# Side-chain edits in a minibinder against a Bacteroides copper homeostasis protein

The target is a Bacteroides lipoprotein annotated as a copper homeostasis protein, and the sequence used may represent one domain of it. Its site combines β-strands, which display tyrosine, leucine, methionine and lysine side chains, with loops rich in polar residues.

Target sequence: MKKLLFLLALAAMVSCQQKTKDATAEGAAKDSTEAKLDPALGALQTKTFEGVLPAQGKGLRYTLTVKIQEKSDNGTYELLKTYIEGYEGKDLTYAQNGTVKTIHGTKADKNAIVWELTPEKNSEISYYQVENDKVIMLSQKMNKTPDWKKYVLSLKK

The binder has 72 residues and faces this site with four strands.

Starting binder sequence: LEVRQEKGNIGYIIFAEEFDEDEYIVDIINLKENVYETRYASSIDDIADIIREKADGVEVRVEGDVVIVSAQ

This is the structural model for those sequences.
């Protein structure tokens, strides 16, 4: 397995906020590089949610980390899926990364807050309803399933 | 629902779960390329079609609620 290399890229992108660069205030150039923090949008909030969801075998642990500034509707995420003893008796973990957009209100609940997760590559968009201490995985139609309580990721403190 | 891999080195790991009525989550892991993909299917037959599209060198058949994948 050679997936260790990939942890590196994420850290570099996120920490580039302050002072190291030039004590001058430029950042005005929008750019191509990566998501930079906008001082007008407040502090970057990082939240991690985790749960073991129903799956063939011994279950599938989702670990979702979302980074969004306080006043922003947009951010980034990392979703780790761990297939518990899913291959030759061993755990397998794979990562999906992408962007988050916050949706305010759904057809079923005008007060709902939903994160729309758009993967950088290969995978389809997914939706999570956001509450104070958990997120709930939603269907492709942005609905709770009848057994939604099995599809909750709880906030890690 | 079960995705079962018959013996043979197919180079993929495939999981599928029923999530909602007519909504299945399909995870396809290409072990050689280290590529991981999640797709949504509308039926068990659609799961099989997705696997045939995404996994090279496999044969897929459906027996009831079991999707069987083997090397071709």
């Amino acid at each position: 397995m050679k997936k260790l290399l990939f942890l590196l890229a994420l850290a570099a992108m996120v920490s580039c906020q302050q002072k190291t660069k030039d004590a001058t205030a430029e950042g005005a150039a929008k750019d191509s590089t990566e998501a930079k923090l906008d001082p007008a949008l407040g502090a970057l909030q990082t939240k991690t949610f985790e749960g073991v969801l129903p799956a063939q075998g011994k279950g599938l642990r989702y670990t979702l980390t979302v980074k969004i500034q306080e006043k922003s509707d947009n951010g980034t995420y990392e979703l780790l899926k761990t297939y518990i003893e899913g291959y030759e008796g061993k755990d397998l973990t794979y990562a999906q990364n992408g962007t988050v957009k916050t949706i305010h209100g759904t057809k079923a609940d005008k007060n709902a807050i939903v994160w729309e997760l758009t993967p950088e590559k290969n995978s389809e968009i997914s939706y999570y309803q956001v509450e104070n201490d958990k997120v709930i995985m939603l269907s492709q139609k942005m609905n709770k399933t009848p057994d939604w309580k099995k599809y909750v990721l709880s906030l890690k403190k | 629902l079960e995705v079962r891999q018959e013996k043979g080195n197919i180079g993929y790991i495939i999981f599928a779960e029923e999530f909602d009525e007519d909504e299945y989550i399909v995870d396809i892991i290409n072990l050689k390329e280290n590529v991981y993909e999640t797709r949504y299917a509308s039926s068990i037959d659609d799961i099989a079609d997705i696997i045939r599209e995404k996994a090279d060198g496999v044969e897929v058949r459906v027996e009831g609620d079991v999707v069987i994948v083997s090397a071709q």

Every structure described here, and every gain, loss or lack of change in binding, is a computational estimate rather than a measurement. Each trial edits the parent sequence, meaning the best binder so far, and is compared with it.

## Trial 1: Glu17→Tyr, Asp20→Asn and Tyr40→Arg

Together, Glu17→Tyr, Asp20→Asn and Tyr40→Arg leave predicted binding essentially unchanged. Binder residue 17 exchanges a hydrogen bond to the backbone of target Gln56 for bonds to target Tyr62 and Lys81. Binder Asn20 still rests on target Thr145, while binder residue 40 trades a hydrogen bond with target Glu124 for one with Gln140. The binder also shifts on the target, and gains may offset losses. The parent sequence is retained.

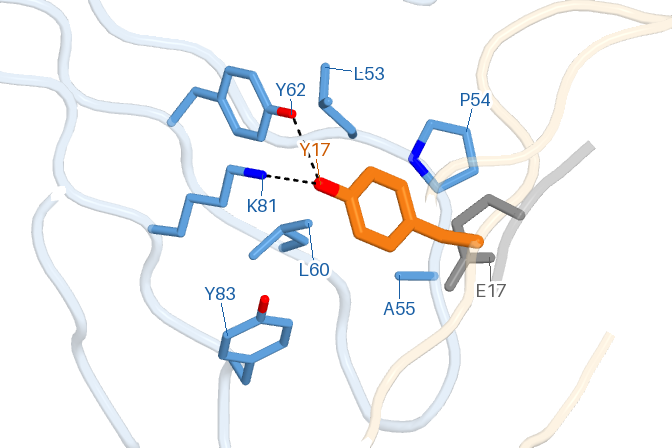
Glu17→Tyr near target Ala55, Leu60, Tyr62 and Lys81, with the old side chain in gray, the new one in orange and target residues in blue. Throughout, dashed lines are the polar contacts of just the one model drawn; a bond that most other predictions lack is treated as absent in the text.

## Trial 2: Glu23→Tyr

Predicted affinity is much lower with Glu23→Tyr, and the edit is dropped. Both side chains lie against target Ser139 and Gln140 and hydrogen-bond to the latter's backbone, so the contacts do not explain the loss. This loop may suit a flexible carboxylate better than a bulky ring.

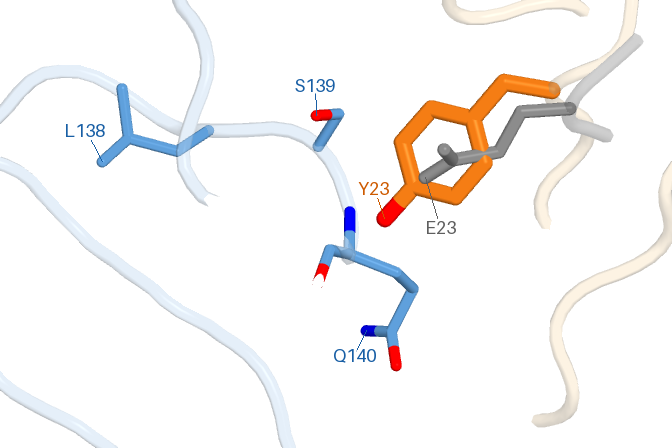
Glu23→Tyr beside target Leu138, Ser139 and Gln140.

## Trial 3: Phe15→Ala, Ala16→Glu and Phe19→Leu

Combining Phe15→Ala, Ala16→Glu and Phe19→Leu greatly reduces predicted binding. Binder Ala15 keeps target Tyr83 but loses Gly86, and binder Leu19 no longer reaches target Leu138 or Ser139. Binder Glu16 adds a main-chain hydrogen bond with target Gln56. Removing two aromatic rings probably costs more packing than this bond repays, although no single edit can be blamed. None is kept.

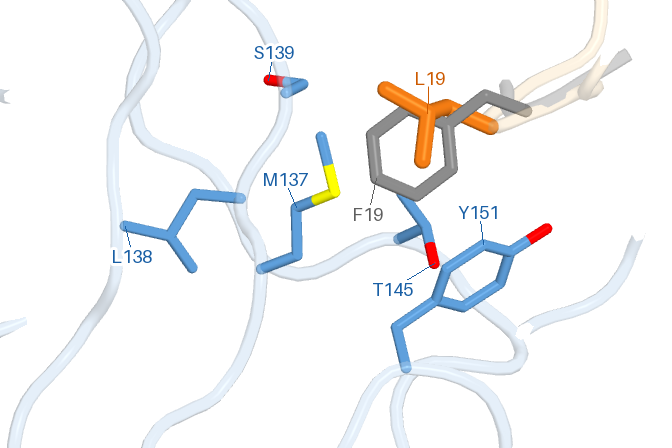
Phe19→Leu among target Met137, Leu138, Ser139, Thr145 and Tyr151.

## Trial 4: Ile13→Arg

Ile13→Arg improves predicted binding. Like isoleucine, arginine lies against target Tyr87 and Leu92, but it also hydrogen-bonds to the backbone of target Gly86. The likely advantage is that its aliphatic stem preserves the packing while its guanidinium tip supplies a donor that isoleucine lacks. Arg13 enters the parent sequence.

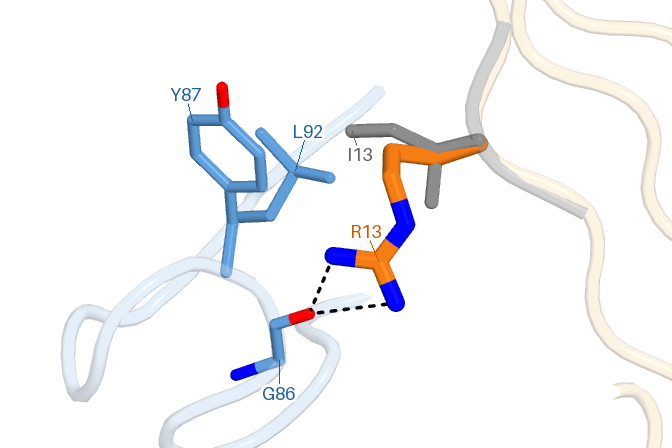
Ile13→Arg beside target Gly86, Tyr87 and Leu92.

## Trial 5: Tyr36→Leu

With Tyr36→Leu, predicted affinity is higher. Leucine meets the same target residues as tyrosine, namely Lys81, Tyr94 and Gln96, and nearby binder Thr38 gains a hydrogen bond to target Gln96. A fully nonpolar side chain may sit more comfortably against the target's tyrosine ring and lysine stem. Leu36 is carried forward.

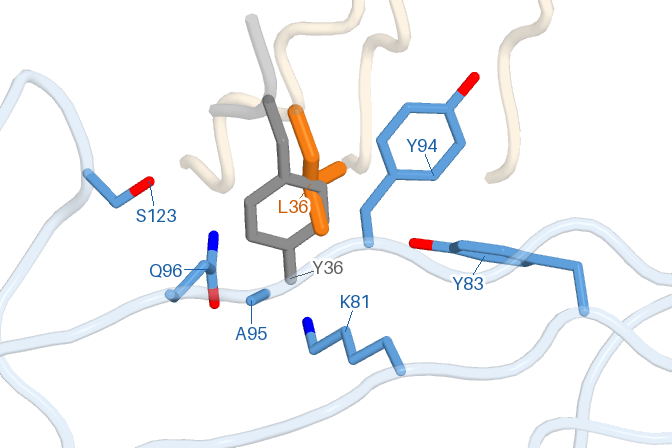
Tyr36→Leu near target Lys81, Tyr83, Tyr94 and Gln96.

## Trial 6: Asp27→Asn, Val35→Thr and Thr38→Ser

Predicted binding is improved when Asp27→Asn, Val35→Thr and Thr38→Ser are made together. Binder residue 27 gives up its salt bridge with target Lys81 and its hydrogen bond to target Tyr83. Binder Ser38 keeps hydrogen bonds to target Lys81 and Ser123 but loses those to Gln96 and Glu124, and binder residue 35 remains peripheral.

Meanwhile, binder Phe15 leaves target Gly86 and settles against Ala55, Gln56 and Leu60. This packing may outweigh the lost polar bonds, whose value is partly offset by the cost of shedding water. The credit cannot be divided among the edits, and all three join the parent sequence.

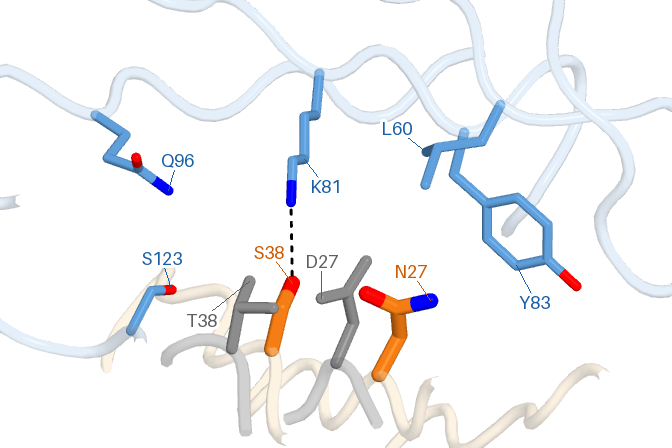
Thr38→Ser and Asp27→Asn with target Leu60, Lys81, Tyr83, Gln96 and Ser123.

## Trial 7: Leu36→Gln

Leu36→Gln lowers predicted affinity. Glutamine keeps target Tyr94 and hydrogen-bonds to Tyr83, but no longer packs against target Lys81. Binder Phe15 also loses target Ala55 and Leu60. New hydrogen bonds here and nearby apparently fail to replace the nonpolar contact, so leucine stays.

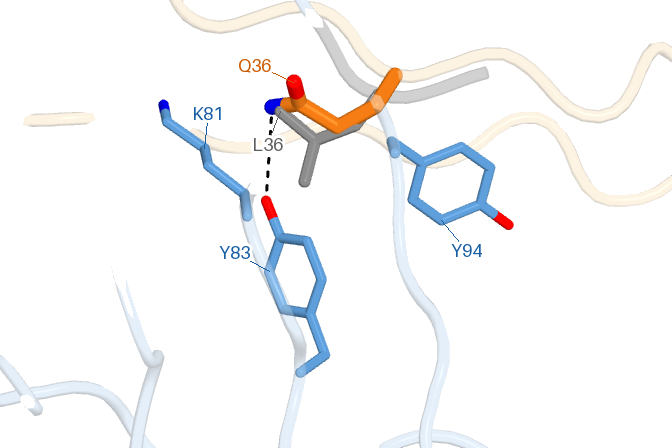
Leu36→Gln beside target Lys81, Tyr83 and Tyr94.

## Trial 8: Arg39→Tyr

After Arg39→Tyr, predicted binding is about the same. Arginine forms a salt bridge with target Glu124, whereas tyrosine only grazes that residue. The ion pair therefore seems to contribute little, as is common at protein surfaces. The parent sequence keeps Arg39.

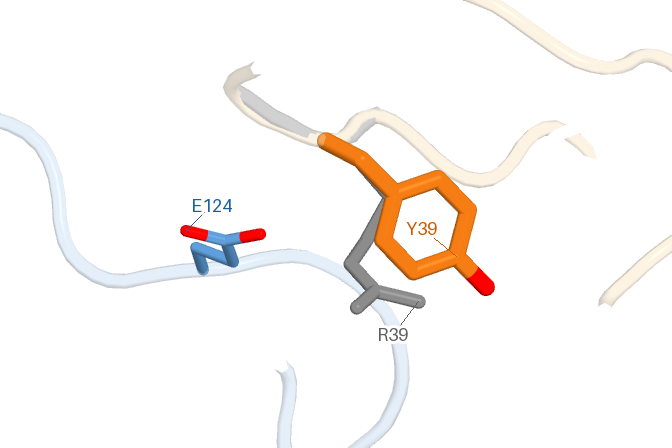
Arg39→Tyr near target Glu124, with the old binder superimposed on the new pose.

## Trial 9: Glu2→Asn, Glu17→Tyr and Leu31→Met

The edits Glu2→Asn, Glu17→Tyr and Leu31→Met sharply reduce predicted binding and are discarded. Binder Asn2 gains a hydrogen bond to target Gln56, and binder Met31 preserves the contact with target Tyr87. Binder Tyr17, however, loses glutamate's bond to the target Gln56 backbone without forming the replacements seen in trial 1. Binder Phe15 also parts from target Ala55 and Leu60. Loosening around this loop is a plausible cause, though the edits are not tested separately.

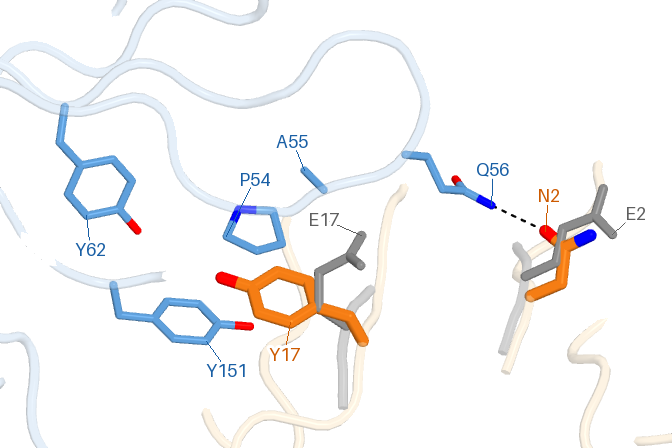
Glu17→Tyr and Glu2→Asn with target Pro54, Ala55, Gln56, Tyr62 and Tyr151.

## Trial 10: Asn27→Trp

Predicted affinity is lower with Asn27→Trp. Asparagine scarcely reaches the target, while tryptophan lies against target Leu60 and hydrogen-bonds to Tyr62. Binder Glu17, though, loses its bond to the backbone of target Gln56, suggesting that the large indole fits at a neighbor's expense. Asn27 is retained.

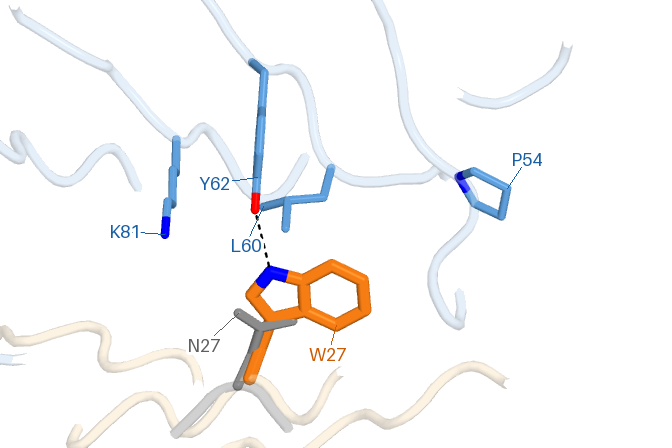
Asn27→Trp among target Pro54, Leu60, Tyr62 and Lys81.

## Trial 11: Asp20→Gln

Asp20→Gln reduces predicted binding and is not kept. The longer, neutral side chain holds on to target Thr145 but loses Ser139. Along the same strand, binder Glu17 loses target Pro54, and binder Phe15 exchanges target Ala55 and Leu60 for Leu92. The penalty may come from this wider rearrangement.

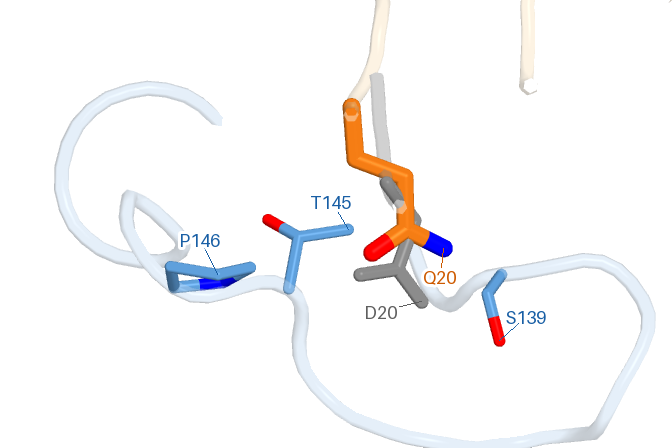
Asp20→Gln beside target Ser139, Thr145 and Pro146.

## Trial 12: Leu36→Phe

Leu36→Phe makes no appreciable difference to predicted affinity. Phenylalanine preserves the packing against target Lys81 and Tyr94 and also reaches Leu60. Since tyrosine and glutamine both fare worse than leucine, nonpolar character appears to matter more here than size. Leu36 remains in the parent sequence.

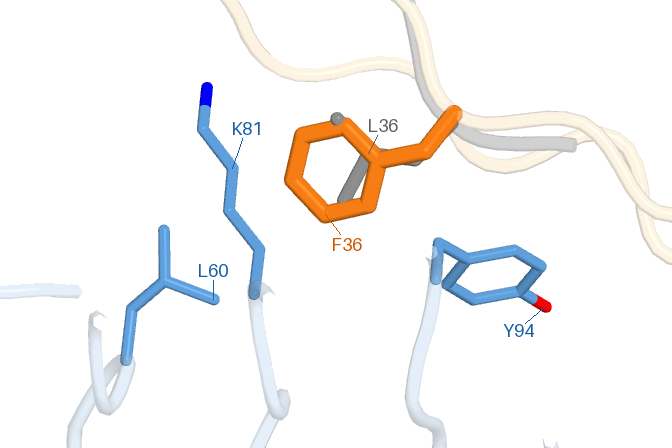
Leu36→Phe with target Leu60, Lys81 and Tyr94.

## Trial 13: Val3→Asn, Arg13→Leu and Asp20→Leu

With Val3→Asn, Arg13→Leu and Asp20→Leu, predicted affinity is far lower. Binder residue 3 loses its backbone hydrogen bond to target Gln56 and makes no stable contact. Binder Leu13 still meets target Tyr87, and binder Leu20 keeps target Thr145 but not Ser139. The whole binder shifts, and its Phe15 loses target Ala55 and Leu60. Any of the edits could contribute, and none is carried forward.

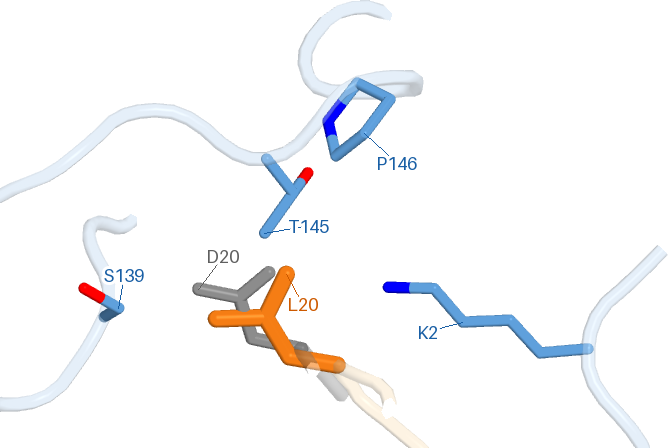
Asp20→Leu near target Lys2, Ser139, Thr145 and Pro146, with the old binder superimposed on the new pose.

## Trial 14: Val3→Leu

Predicted binding is reduced by Val3→Leu. The backbone hydrogen bond to target Gln56 survives, but binder Phe15 loses target Ala55, Gln56 and Leu60. Valine is β-branched and well suited to strands, so it may help hold this part of the binder in position. Val3 stays.

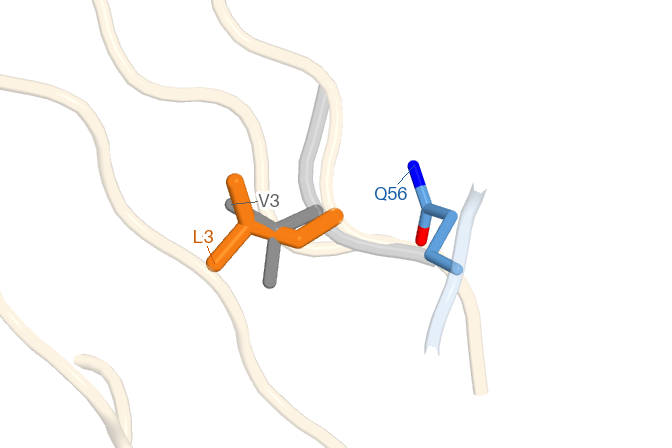
Val3→Leu beside target Gln56.

## Trial 15: Glu2→Thr

Glu2→Thr leaves predicted binding effectively unchanged. Either residue only brushes target Gln56, which probably explains why removing the charge and shortening the side chain matter so little. The parent sequence keeps Glu2.

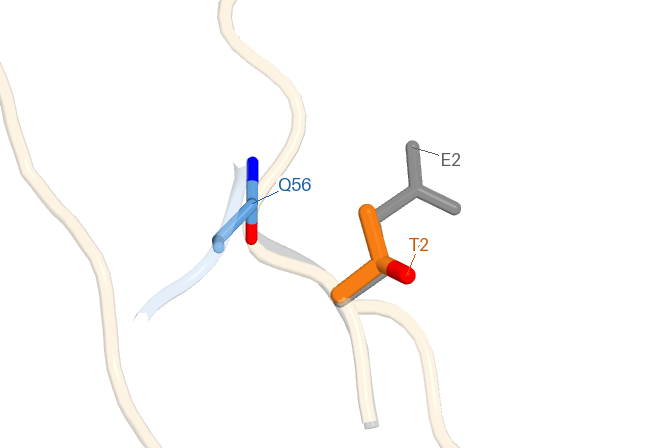
Glu2→Thr near target Gln56.

## Trial 16: Arg13→Lys

Predicted affinity holds steady with Arg13→Lys. In the current parent sequence, arginine's only steady contact is packing against target Tyr87, which lysine reproduces. A long stem with a positive tip appears sufficient, whichever residue supplies it. Arg13 is retained.

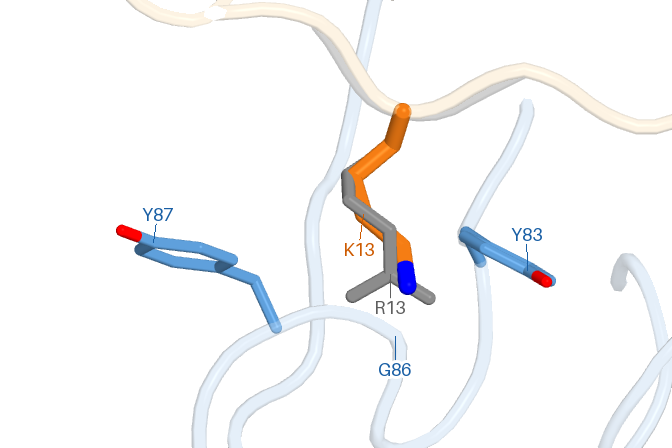
Arg13→Lys with target Tyr83, Gly86 and Tyr87.

## Trial 17: Phe19→Arg

Following Phe19→Arg, predicted binding is roughly unchanged. Arginine keeps the packing against target Met137, Thr145 and Tyr151, loses Leu138 and Ser139, and adds a hydrogen bond to the target Met137 backbone. Binder Asp20 also loses its packing contacts. The new bond may compensate, which suggests that an aromatic ring is not essential here. Phe19 stays in the parent sequence.

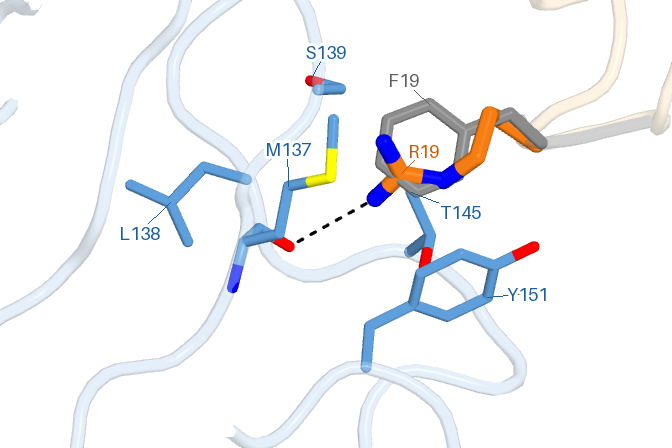
Phe19→Arg among target Met137, Leu138, Ser139, Thr145 and Tyr151.

## Trial 18: Phe15→Trp, Glu23→Ala and Asn34→Glu

Made together, Phe15→Trp, Glu23→Ala and Asn34→Glu greatly reduce predicted binding. Binder Trp15 touches target Gln56, Tyr83 and Gly86 but misses Ala55 and Leu60, and binder Glu17 loses its bond to target Gln56. Binder Ala23 falls short of target Ser139 and Gln140, while binder residue 34 remains marginal. Two separate patches seem to be weakened, in unknown proportion, and the edits are dropped.

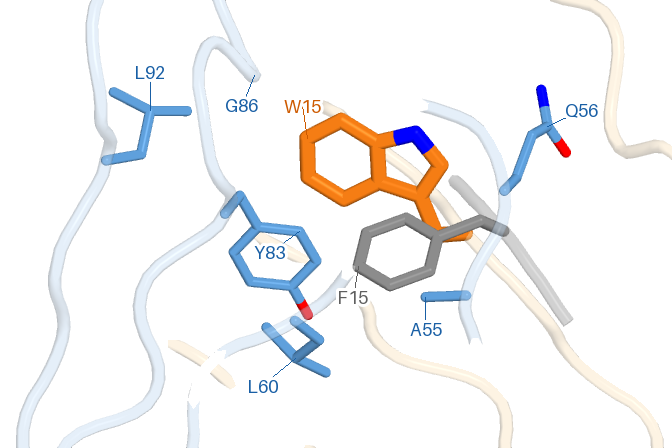
Phe15→Trp among target Ala55, Gln56, Leu60, Tyr83, Gly86 and Leu92.

## What the target wants from a binder

The best design is the parent sequence established in trial 6, carrying Ile13→Arg, Asp27→Asn, Val35→Thr, Tyr36→Leu and Thr38→Ser. Its predicted binding is greatly improved over the start, and its interface is modelled with confidence.

Final binder sequence: LEVRQEKGNIGYRIFAEEFDEDEYIVNIINLKENTLESRYASSIDDIADIIREKADGVEVRVEGDVVIVSAQ

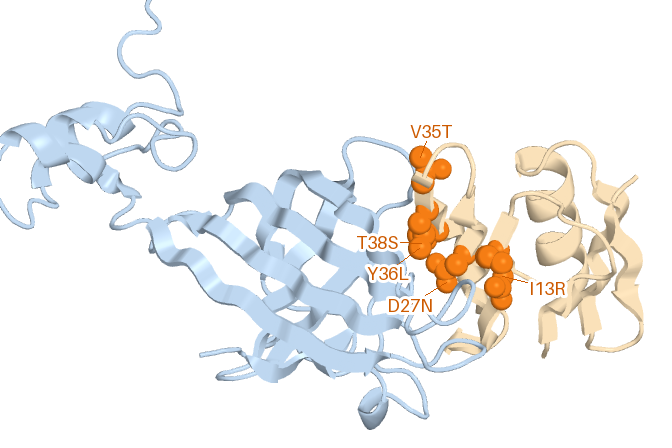
The final complex, with the target in pale blue, the binder in pale orange and the side chains that differ from the start as orange spheres.

The predictions favor phenylalanine at binder position 15, seated against target Ala55, Gln56, Leu60 and Tyr83. Every variant that loses its contacts with target Ala55 and Leu60 has lower predicted affinity, although this association does not prove cause. Binder Val3 and Glu17 hold the same loop through hydrogen bonds with target Gln56.

On the target's strands, the predictions favor a nonpolar leucine or phenylalanine at binder position 36, against target Lys81 and Tyr94, with binder Ile29 packing nearby. Binder position 13 suits arginine or lysine beside target Tyr87. Binder position 19 accepts phenylalanine or arginine, either of which spans target Met137, Thr145 and Tyr151, and binder position 23 favors glutamate beside target Ser139 and Gln140. Binder residues 37 to 40 run along the target loop from Asn122 to Glu124, partly through backbone hydrogen bonds. Binder positions 2 and 39 tolerate the single edits tried.

The predictions argue against giving the binder leucine at position 3, glutamine at 20, tyrosine at 23, tryptophan at 27 or a polar group at 36. Against this target, they generally favor preserving existing packing over adding hydrogen bonds at its expense.